Side-chain swaps in a nanobody against phenylalanine-tRNA ligase

The target is phenylalanine-tRNA ligase from Pichia kudriavzevii.

Target sequence: MYPLCLMSLDKRFISQFKENQISIFKPYSKYPGSQRDISFWLPKTEDGNLVKLHENDLMEIVRENAGDLVESVKLTDEFVHPKTGKHSQTYRINYQSMDRNITNDEVNVMNDKTREELVEKFGVQLR

Starting nanobody, numbered sequentially rather than by an antibody scheme: QVQLVESGGGLVQAGDSLRLSCAASGLTSSNYIMGWFRQAPGREREFVASINWGDGDTYGTDSVKGRFAISRDNAKNTMYLQMNSLKPEDTAVYYCAAASLDDDSSDWDYWGQGTQVTVSS

Structure prediction before any mutation:
């Protein structure tokens, strides 16, 4: 599992560079963020193909439940279970307000609704 | 105590079919997965295919897709591996394995003694 990335810039390095550049020019929130991870197994379609789920799909669900409180949604882990062949994704959601503190209880409610909607819309199996 | 016993191995010609059986005893829950591994001389044991004992969902490696089919008979607690279009590179000792799905571990808990499959050209 050692890729040939020594010959080129890694996608994560390029993304990190762009994010750092953007972050330098953004206003800072003085209120702390709160993060949650959501992990799940992707289902397969009736044809046996893997259901497609992208960061934008998850971002859309999170914004429906959290509005402007969602700061970022990032895919942080992805693997195929060696026994079952099921495909897992883990997303990290950062909640942050520019205007106020947000409580753990608020975030938990929004995150629970996001988890429920993921199951409903995409058929994922939460893990 | 879980026990797995493979059978059905043998010597066949390239292009032939062969069906392996794995009789299981001592499995007390449907939250198990059973699978087939194989080990050729001088090589590491490799995963071939698996079947979820609860829902029957199957998974197999790309090298055997379309040629091997895994199945089960719940009444007999027996897993099968139907191997079609056999090639000399399928020559190996085939092992039955079982594991709990109560966690996400990659480890397999129980193993059979193996059955030899030899495919001559």
């Amino acid at each position: 599992m050692y890729p040939l990335c020594l010959m080129s810039l890694d996608k994560r390095f390029i993304s990190q560079f762009k994010e750092n550049q953007i972050s330098i020019f953004k206003p800072y929130s003085k209120y702390p963020g709160s993060q949650r991870d959501i992990s799940f197994w992707l289902p397969k379609t009736e044809d046996g193909n893997l259901v497609k789920l992208h960061e934008n799909d998850l971002m859309e669900i999170v914004r429906e439940n959290a509005g402007d409180l969602v700061e970022s949604v990032k895919l942080t882990d992805e693997f195929v279970h060696p026994k079952t062949g099921k495909h897992s994704q883990t997303y990290r959601i950062n909640y942050q307000s520019m205007d106020r503190n947000i409580t753990n209880d608020e975030v938990n409610v929004m995150n629970d609704k996001t988890r429920e909607e993921l199951v409903e819309k995409f058929g994922v199996q939460l893990r | 105590q879980v026990q797995l016993v493979e059978s059905g191995g043998g010597l066949v010609q390239a292009g032939d079919s062969l069906r392996l059986s794995c009789a299981a005893s001592g499995l007390t829950s449907s939250n198990y997965i059973m699978g087939w591994f194989r080990q050729a001389p001088g090589r590491e044991r490799e995963f071939v295919a698996s079947i979820n004992w609860g829902d029957g969902d199957t998974y197999g490696t790309d090298s055997v897709k379309g040629r091997f089919a895994i199945s089960r008979d719940n009444a007999k607690n027996t897993m099968y591996l139907q191997m079609n279009s056999l090639k000399p590179e399928d020559t190996a000792v085939y092992y039955c394995a079982a594991a709990s799905l109560d966690d996400d571990s990659s480890d397999w808990d129980y193993w059979g003694q193996g059955t030899q499959v030899t495919v001559s050209s």

All structures and binding outcomes here are computer predictions, not measurements.

The first variant gives the binder p.Ile33Val in CDR1, p.Ser50Ala and p.Tyr59Asn in CDR2, and p.Asp104Gly in CDR3. Predicted verdict: an impaired binder. Neither it nor the starting design docks convincingly, so contacts cannot explain why. The starting design remains the baseline.

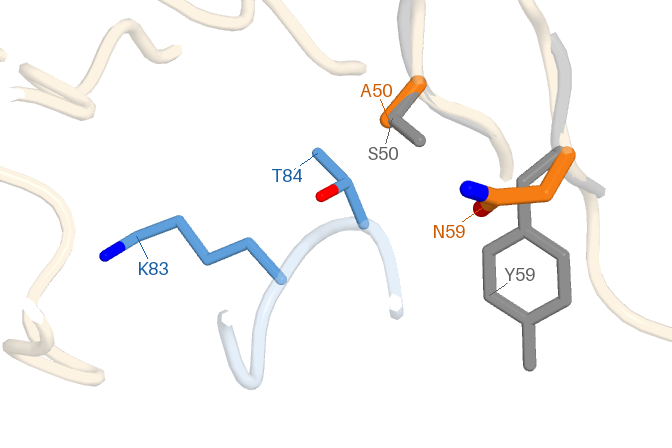
Swaps p.Tyr59Asn and p.Ser50Ala near target Lys83 and Thr84, with the old binder overlaid on the new pose (old side chains gray, new ones orange, target residues blue). Only one of the repeated predictions is pictured each time, with dashes for its possible hydrogen bonds; only those that persist from model to model count as bonds in the text.

In terms of predicted binding, p.Asp55Phe in CDR2 with p.Ser105Asp in CDR3 is a step backward. Again there is no reliable pose to interpret, and both swaps are dropped.

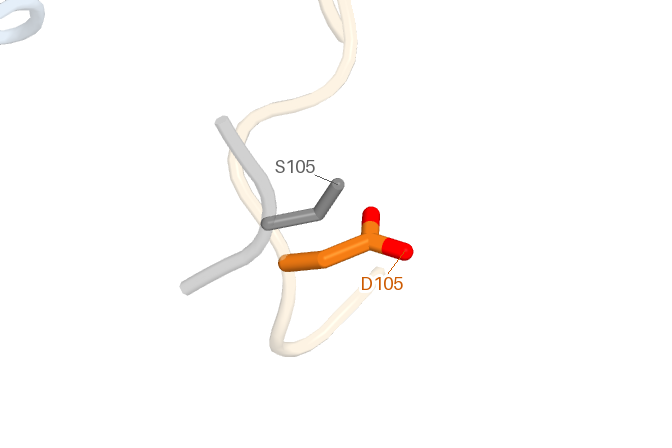
The p.Ser105Asp swap, old binder overlaid on the new pose, with no target residue near enough to draw.

Pairing p.Asp104Arg with p.Ser105Asp is expected to leave binding about as it is. The charges in CDR3 are rearranged, but the binder's placement stays uncertain and the baseline stands.

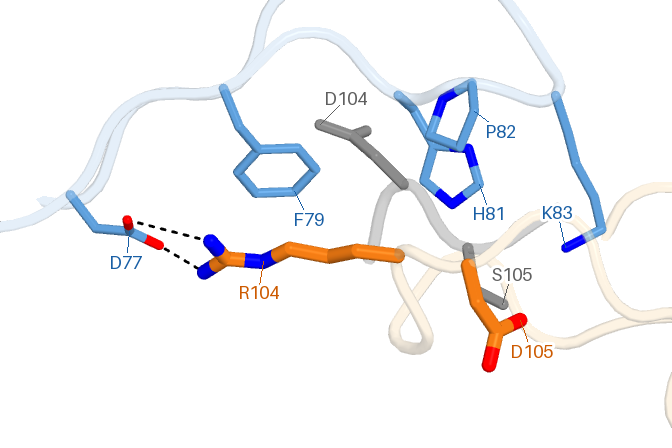
Swaps p.Asp104Arg and p.Ser105Asp near target Asp77, Phe79 and Lys83, old binder overlaid on the new pose.

Next comes p.Asn52Asp in CDR2 with p.Asp104Arg. Predicted verdict: an improved binder. A credible pose now appears, in which binder Asp52 forms a salt bridge with target Lys86. Binder Arg104 forms one with target Asp77 and rests against target Phe79, though it also sits near the like charge of target Arg127. Complementary charges plausibly settle the two loops on this site. Arg104 is also in the previous variant, so the gain may depend on Asp52 or on the combination. This becomes the baseline.

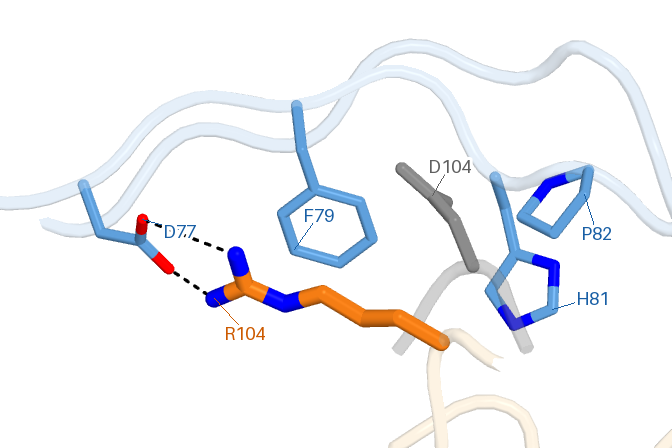
The p.Asp104Arg swap near target Asp77, Phe79, His81 and Pro82, old binder overlaid on the new pose.

For modelled binding, p.Ile33Val with p.Asp55Phe is a large step backward. In the baseline, binder Ile33 lies against target Lys83, and binder Asp55 makes a salt bridge with target Lys86. The variant has no dependable pose. Trimming the packing side chain while removing a charge pair may cost more than this interface can spare, though the effects cannot be separated. Neither swap is kept.

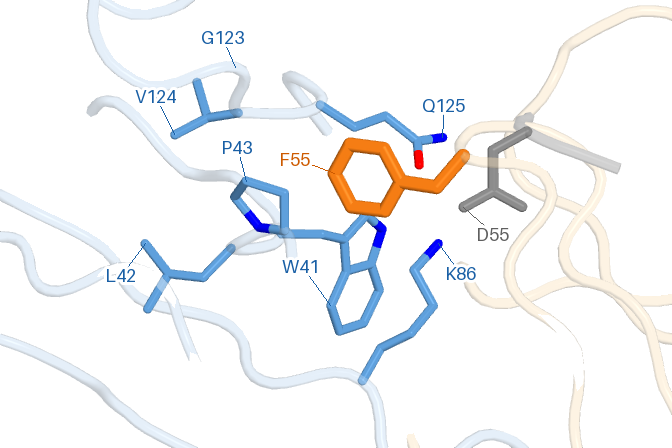
The p.Asp55Phe swap with target residues including Trp41, Lys86 and Gln125.

On its own, p.Ala99Leu in CDR3 is expected to weaken binding. Binder Ala99 sits against target Lys83, and with leucine the binder can no longer be placed confidently. The likely reading is that a methyl group fits here and a bulkier side chain crowds the lysine. Alanine stays.

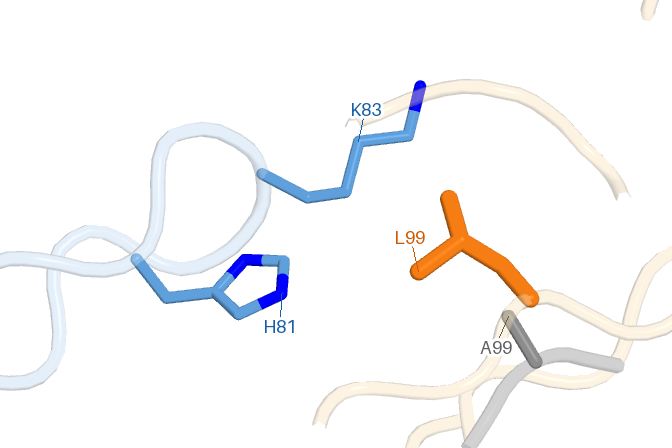
The p.Ala99Leu swap beside target His81 and Lys83.

The next variant combines p.Asn31Asp in CDR1 with p.Ile33Val, p.Asp55Phe and p.Ser105Asp. Predicted verdict: a greatly improved binder. Binder Asn31 hydrogen-bonds to target Trp41 and touches target Arg127, whereas Asp31 has no lasting target contact. Binder Val33 keeps the contact with target Lys83 and adds target Thr84. Binder Phe55 trades the salt bridge to target Lys86 for packing against target Trp41 and Gln125, a surface suited to an aromatic ring. Binder Asp105 retains the serine's backbone hydrogen bond to target Lys83 and adds a salt bridge to it.

Other contacts shift too. Binder Ser50 gains a hydrogen bond to the backbone of target Lys83, binder Asp57 gains one to target Gln125, and binder Tyr59 meets target Gly85. Binder Leu101 leaves target Thr84, and binder Asp102 loses its salt bridge to target Arg127.

Since Val33 and Phe55 fare badly as a pair on the same baseline, the difference lies with Asp31, Asp105 or both. The new salt bridge is an attractive explanation, but no variant isolates it. All four swaps enter the baseline.

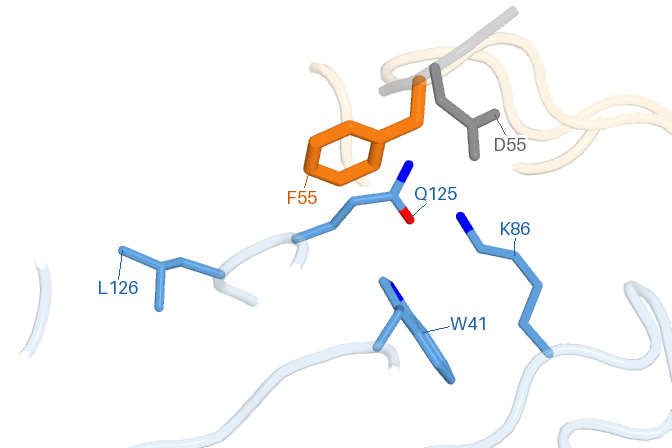
The p.Asp55Phe swap among target Trp41, Lys86, Gln125 and Leu126.

In computed binding, p.Leu101Ile in CDR3 is an improvement over the baseline. Both leucine and isoleucine lean on target His81 and make a backbone hydrogen bond to it, so the contacts do not explain the gain. Isoleucine branches closer to the backbone and might steady the loop, but that is a guess. The swap is carried forward.

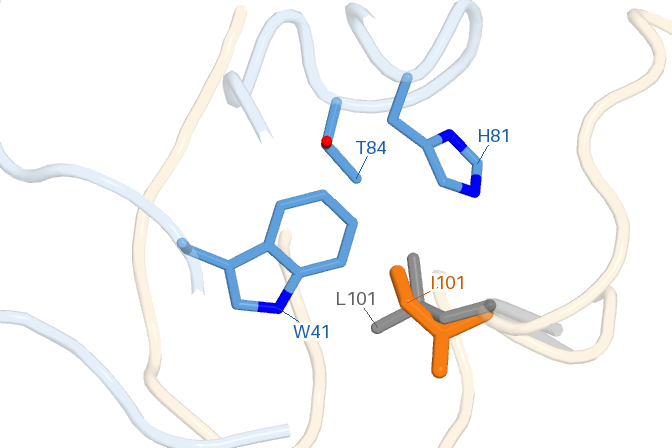
The p.Leu101Ile swap near target Trp41, His81 and Thr84.

The single swap p.Asp57Ala in CDR2 is expected to weaken binding sharply. Binder Asp57 lies along target Lys86, forms a salt bridge with it and hydrogen-bonds to target Gln125. An alanine side chain can make neither polar interaction, which probably explains why the pose becomes unreliable. Asp57 stays.

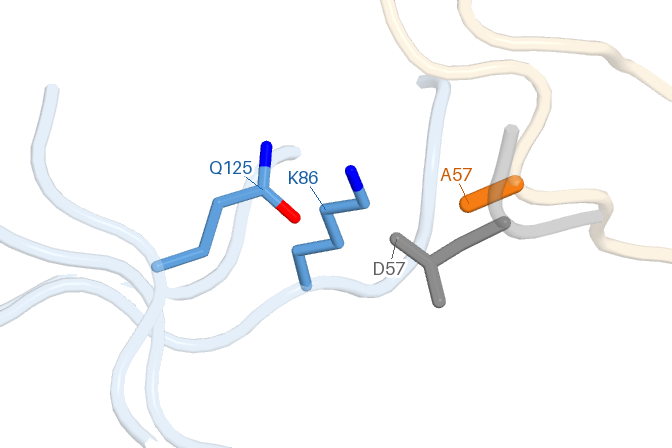
The p.Asp57Ala swap beside target Lys86 and Gln125.

Now take p.Val33Leu with p.Asp57Glu. Predicted verdict: a severely impaired binder. The baseline has binder Val33 against target Lys83 and Thr84, and binder Asp57 engaging target Lys86 and Gln125, but the variant finds no convincing pose. Both swaps preserve chemical character while adding a carbon, which suggests a tight fit at one or both positions. The baseline is unchanged.

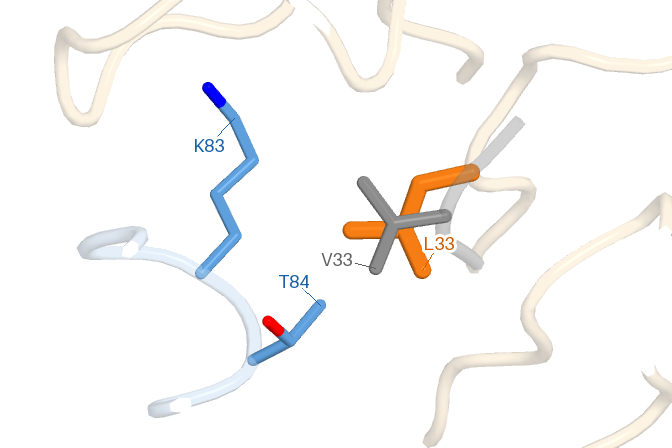
The p.Val33Leu swap beside target Lys83 and Thr84.

For predicted binding, p.Asp107Glu in CDR3 is neither a clear gain nor a clear loss. Either residue makes a backbone hydrogen bond to target Lys83, an interaction that presumably depends little on side-chain length. The baseline keeps Asp107.

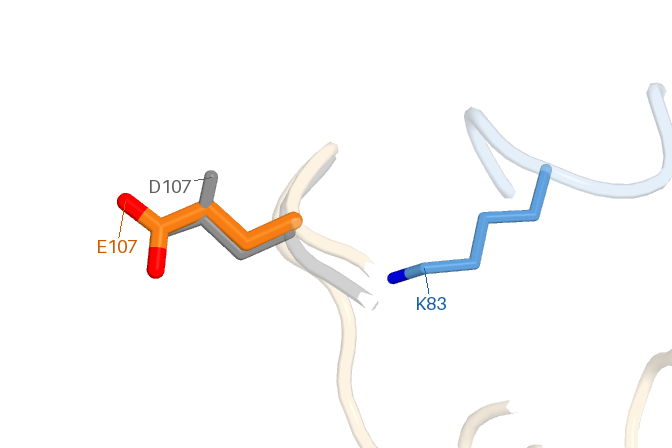
The p.Asp107Glu swap beside target Lys83.

Together, p.Asp57Leu and the CDR3 swap p.Asp102Tyr are expected to weaken binding greatly. The variant cannot be docked with confidence. In the baseline, binder Asp102 only grazes target Arg127, so suspicion falls on position 57, where leucine offers no polar group to target Lys86 or Gln125. That agrees with the alanine result, although the tyrosine may contribute. Both are dropped.

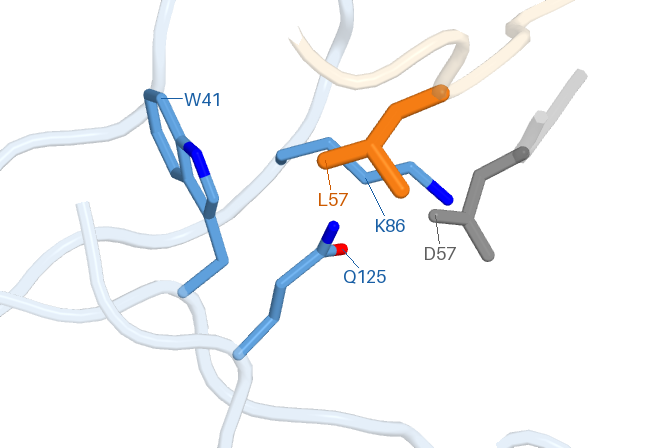
The p.Asp57Leu swap near target Trp41, Lys86 and Gln125.

Another variant carries p.Val33Ile, p.Asp52Phe, p.Phe55Asp and p.Arg104Ile. Predicted verdict: a heavily impaired binder. No trustworthy pose remains. Binder positions 33 and 55 revert to their starting residues, removing the ring that meets target Trp41, while the nonpolar residues at 52 and 104 cannot form salt bridges with target Lys86 and Asp77. Any of these changes could matter, and none is kept.

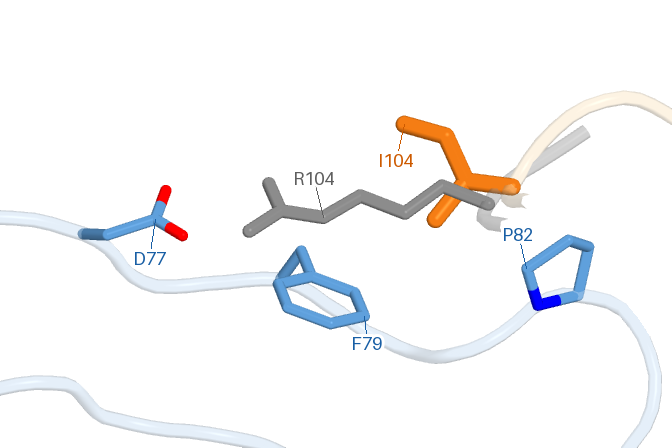
The p.Arg104Ile swap near target Asp77, Phe79 and Pro82, with the variant overlaid on the baseline pose.

In modelled binding, p.Phe55Leu with p.Asp105Trp falls far behind the baseline. This variant does keep a pose. Binder Leu55 still touches target Gln125 but misses target Trp41. Binder Trp105 holds the backbone hydrogen bond to target Lys83 but cannot supply the salt bridge, and binder Asp57 loses its hydrogen bond to target Gln125. Lost aromatic packing and lost polar contacts are both plausible causes. The baseline stands.

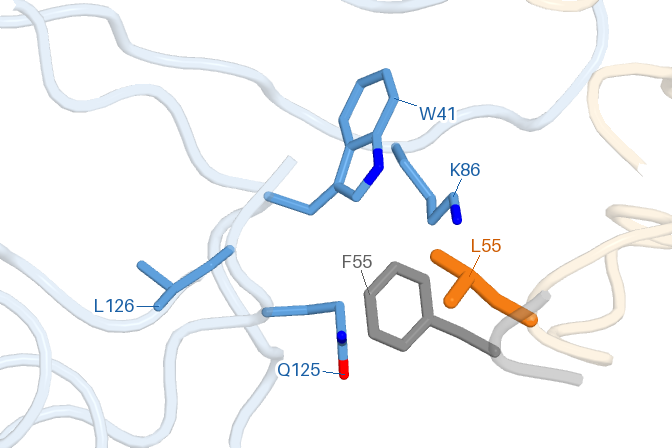
The p.Phe55Leu swap among target Trp41, Lys86, Gln125 and Leu126.

Combining p.Val33Ile, p.Asp52Phe, p.Phe55Asp and p.Arg104Asp is expected to weaken binding drastically. The placement again becomes uncertain. The binder gives up the Asp52 salt bridge and Phe55 packing, and an acid at 104 would probably repel target Asp77 in the baseline pose. Repulsion need not be the cause, since the matching variant with neutral Ile104 also ranks far lower. These swaps are discarded.

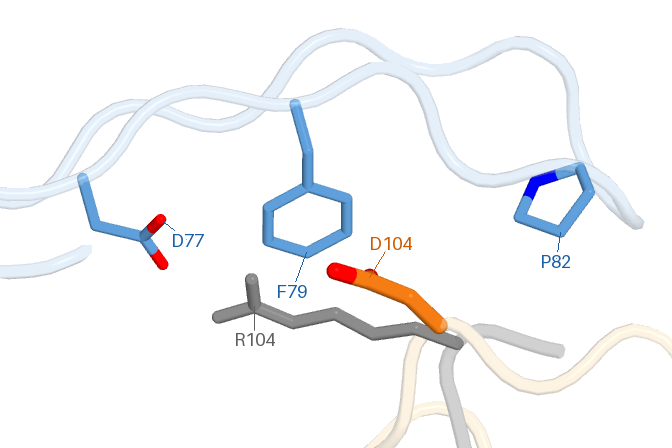
The p.Arg104Asp swap near target Asp77, Phe79 and Pro82, with the variant overlaid on the baseline pose.

The best design overall carries p.Asn31Asp, p.Ile33Val, p.Asn52Asp, p.Asp55Phe, p.Leu101Ile, p.Asp104Arg and p.Ser105Asp. It is predicted to bind far better than the start, with moderate confidence in the modelled interface.

Its sequence: QVQLVESGGGLVQAGDSLRLSCAASGLTSSDYVMGWFRQAPGREREFVASIDWGFGDTYGTDSVKGRFAISRDNAKNTMYLQMNSLKPEDTAVYYCAAASIDDRDSDWDYWGQGTQVTVSS

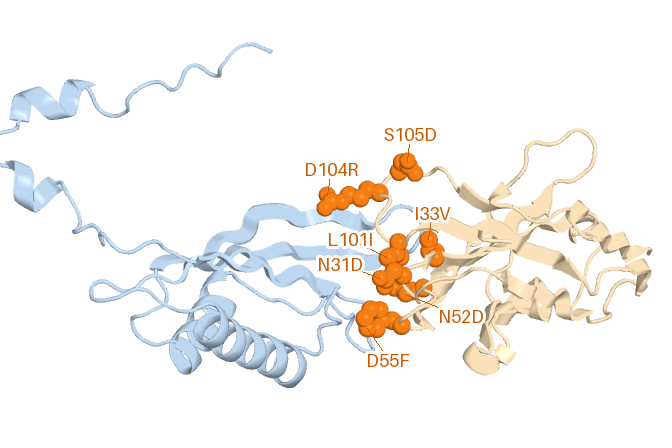
The whole final complex, target pale blue and binder pale orange, with side chains that differ from the start as orange spheres.

Against this target, the predictions favor acidic side chains around its Lys83 and Lys86. Binder Asp52 and Asp57 pair with target Lys86, and binder Asp105 with target Lys83. Of these, Asp57 has the firmest support, because it is tested alone. Target Lys83 is also cradled by binder Val33, Ala99 and Trp108, with backbone-mediated hydrogen bonds from binder Ser50, Asp105 and Asp107, where glutamate at 107 does about as well.

Around that core, the predictions favor an aromatic ring at binder position 55 against target Trp41, isoleucine over leucine at 101 against target His81, and arginine at 104 toward target Asp77 and Phe79. The ring and the arginine are supported only in combination with other swaps. The predictions argue against adding bulk at binder position 99, removing the acid at 57, lengthening 33 and 57 together, or trading the salt-bridging residues for hydrophobic ones.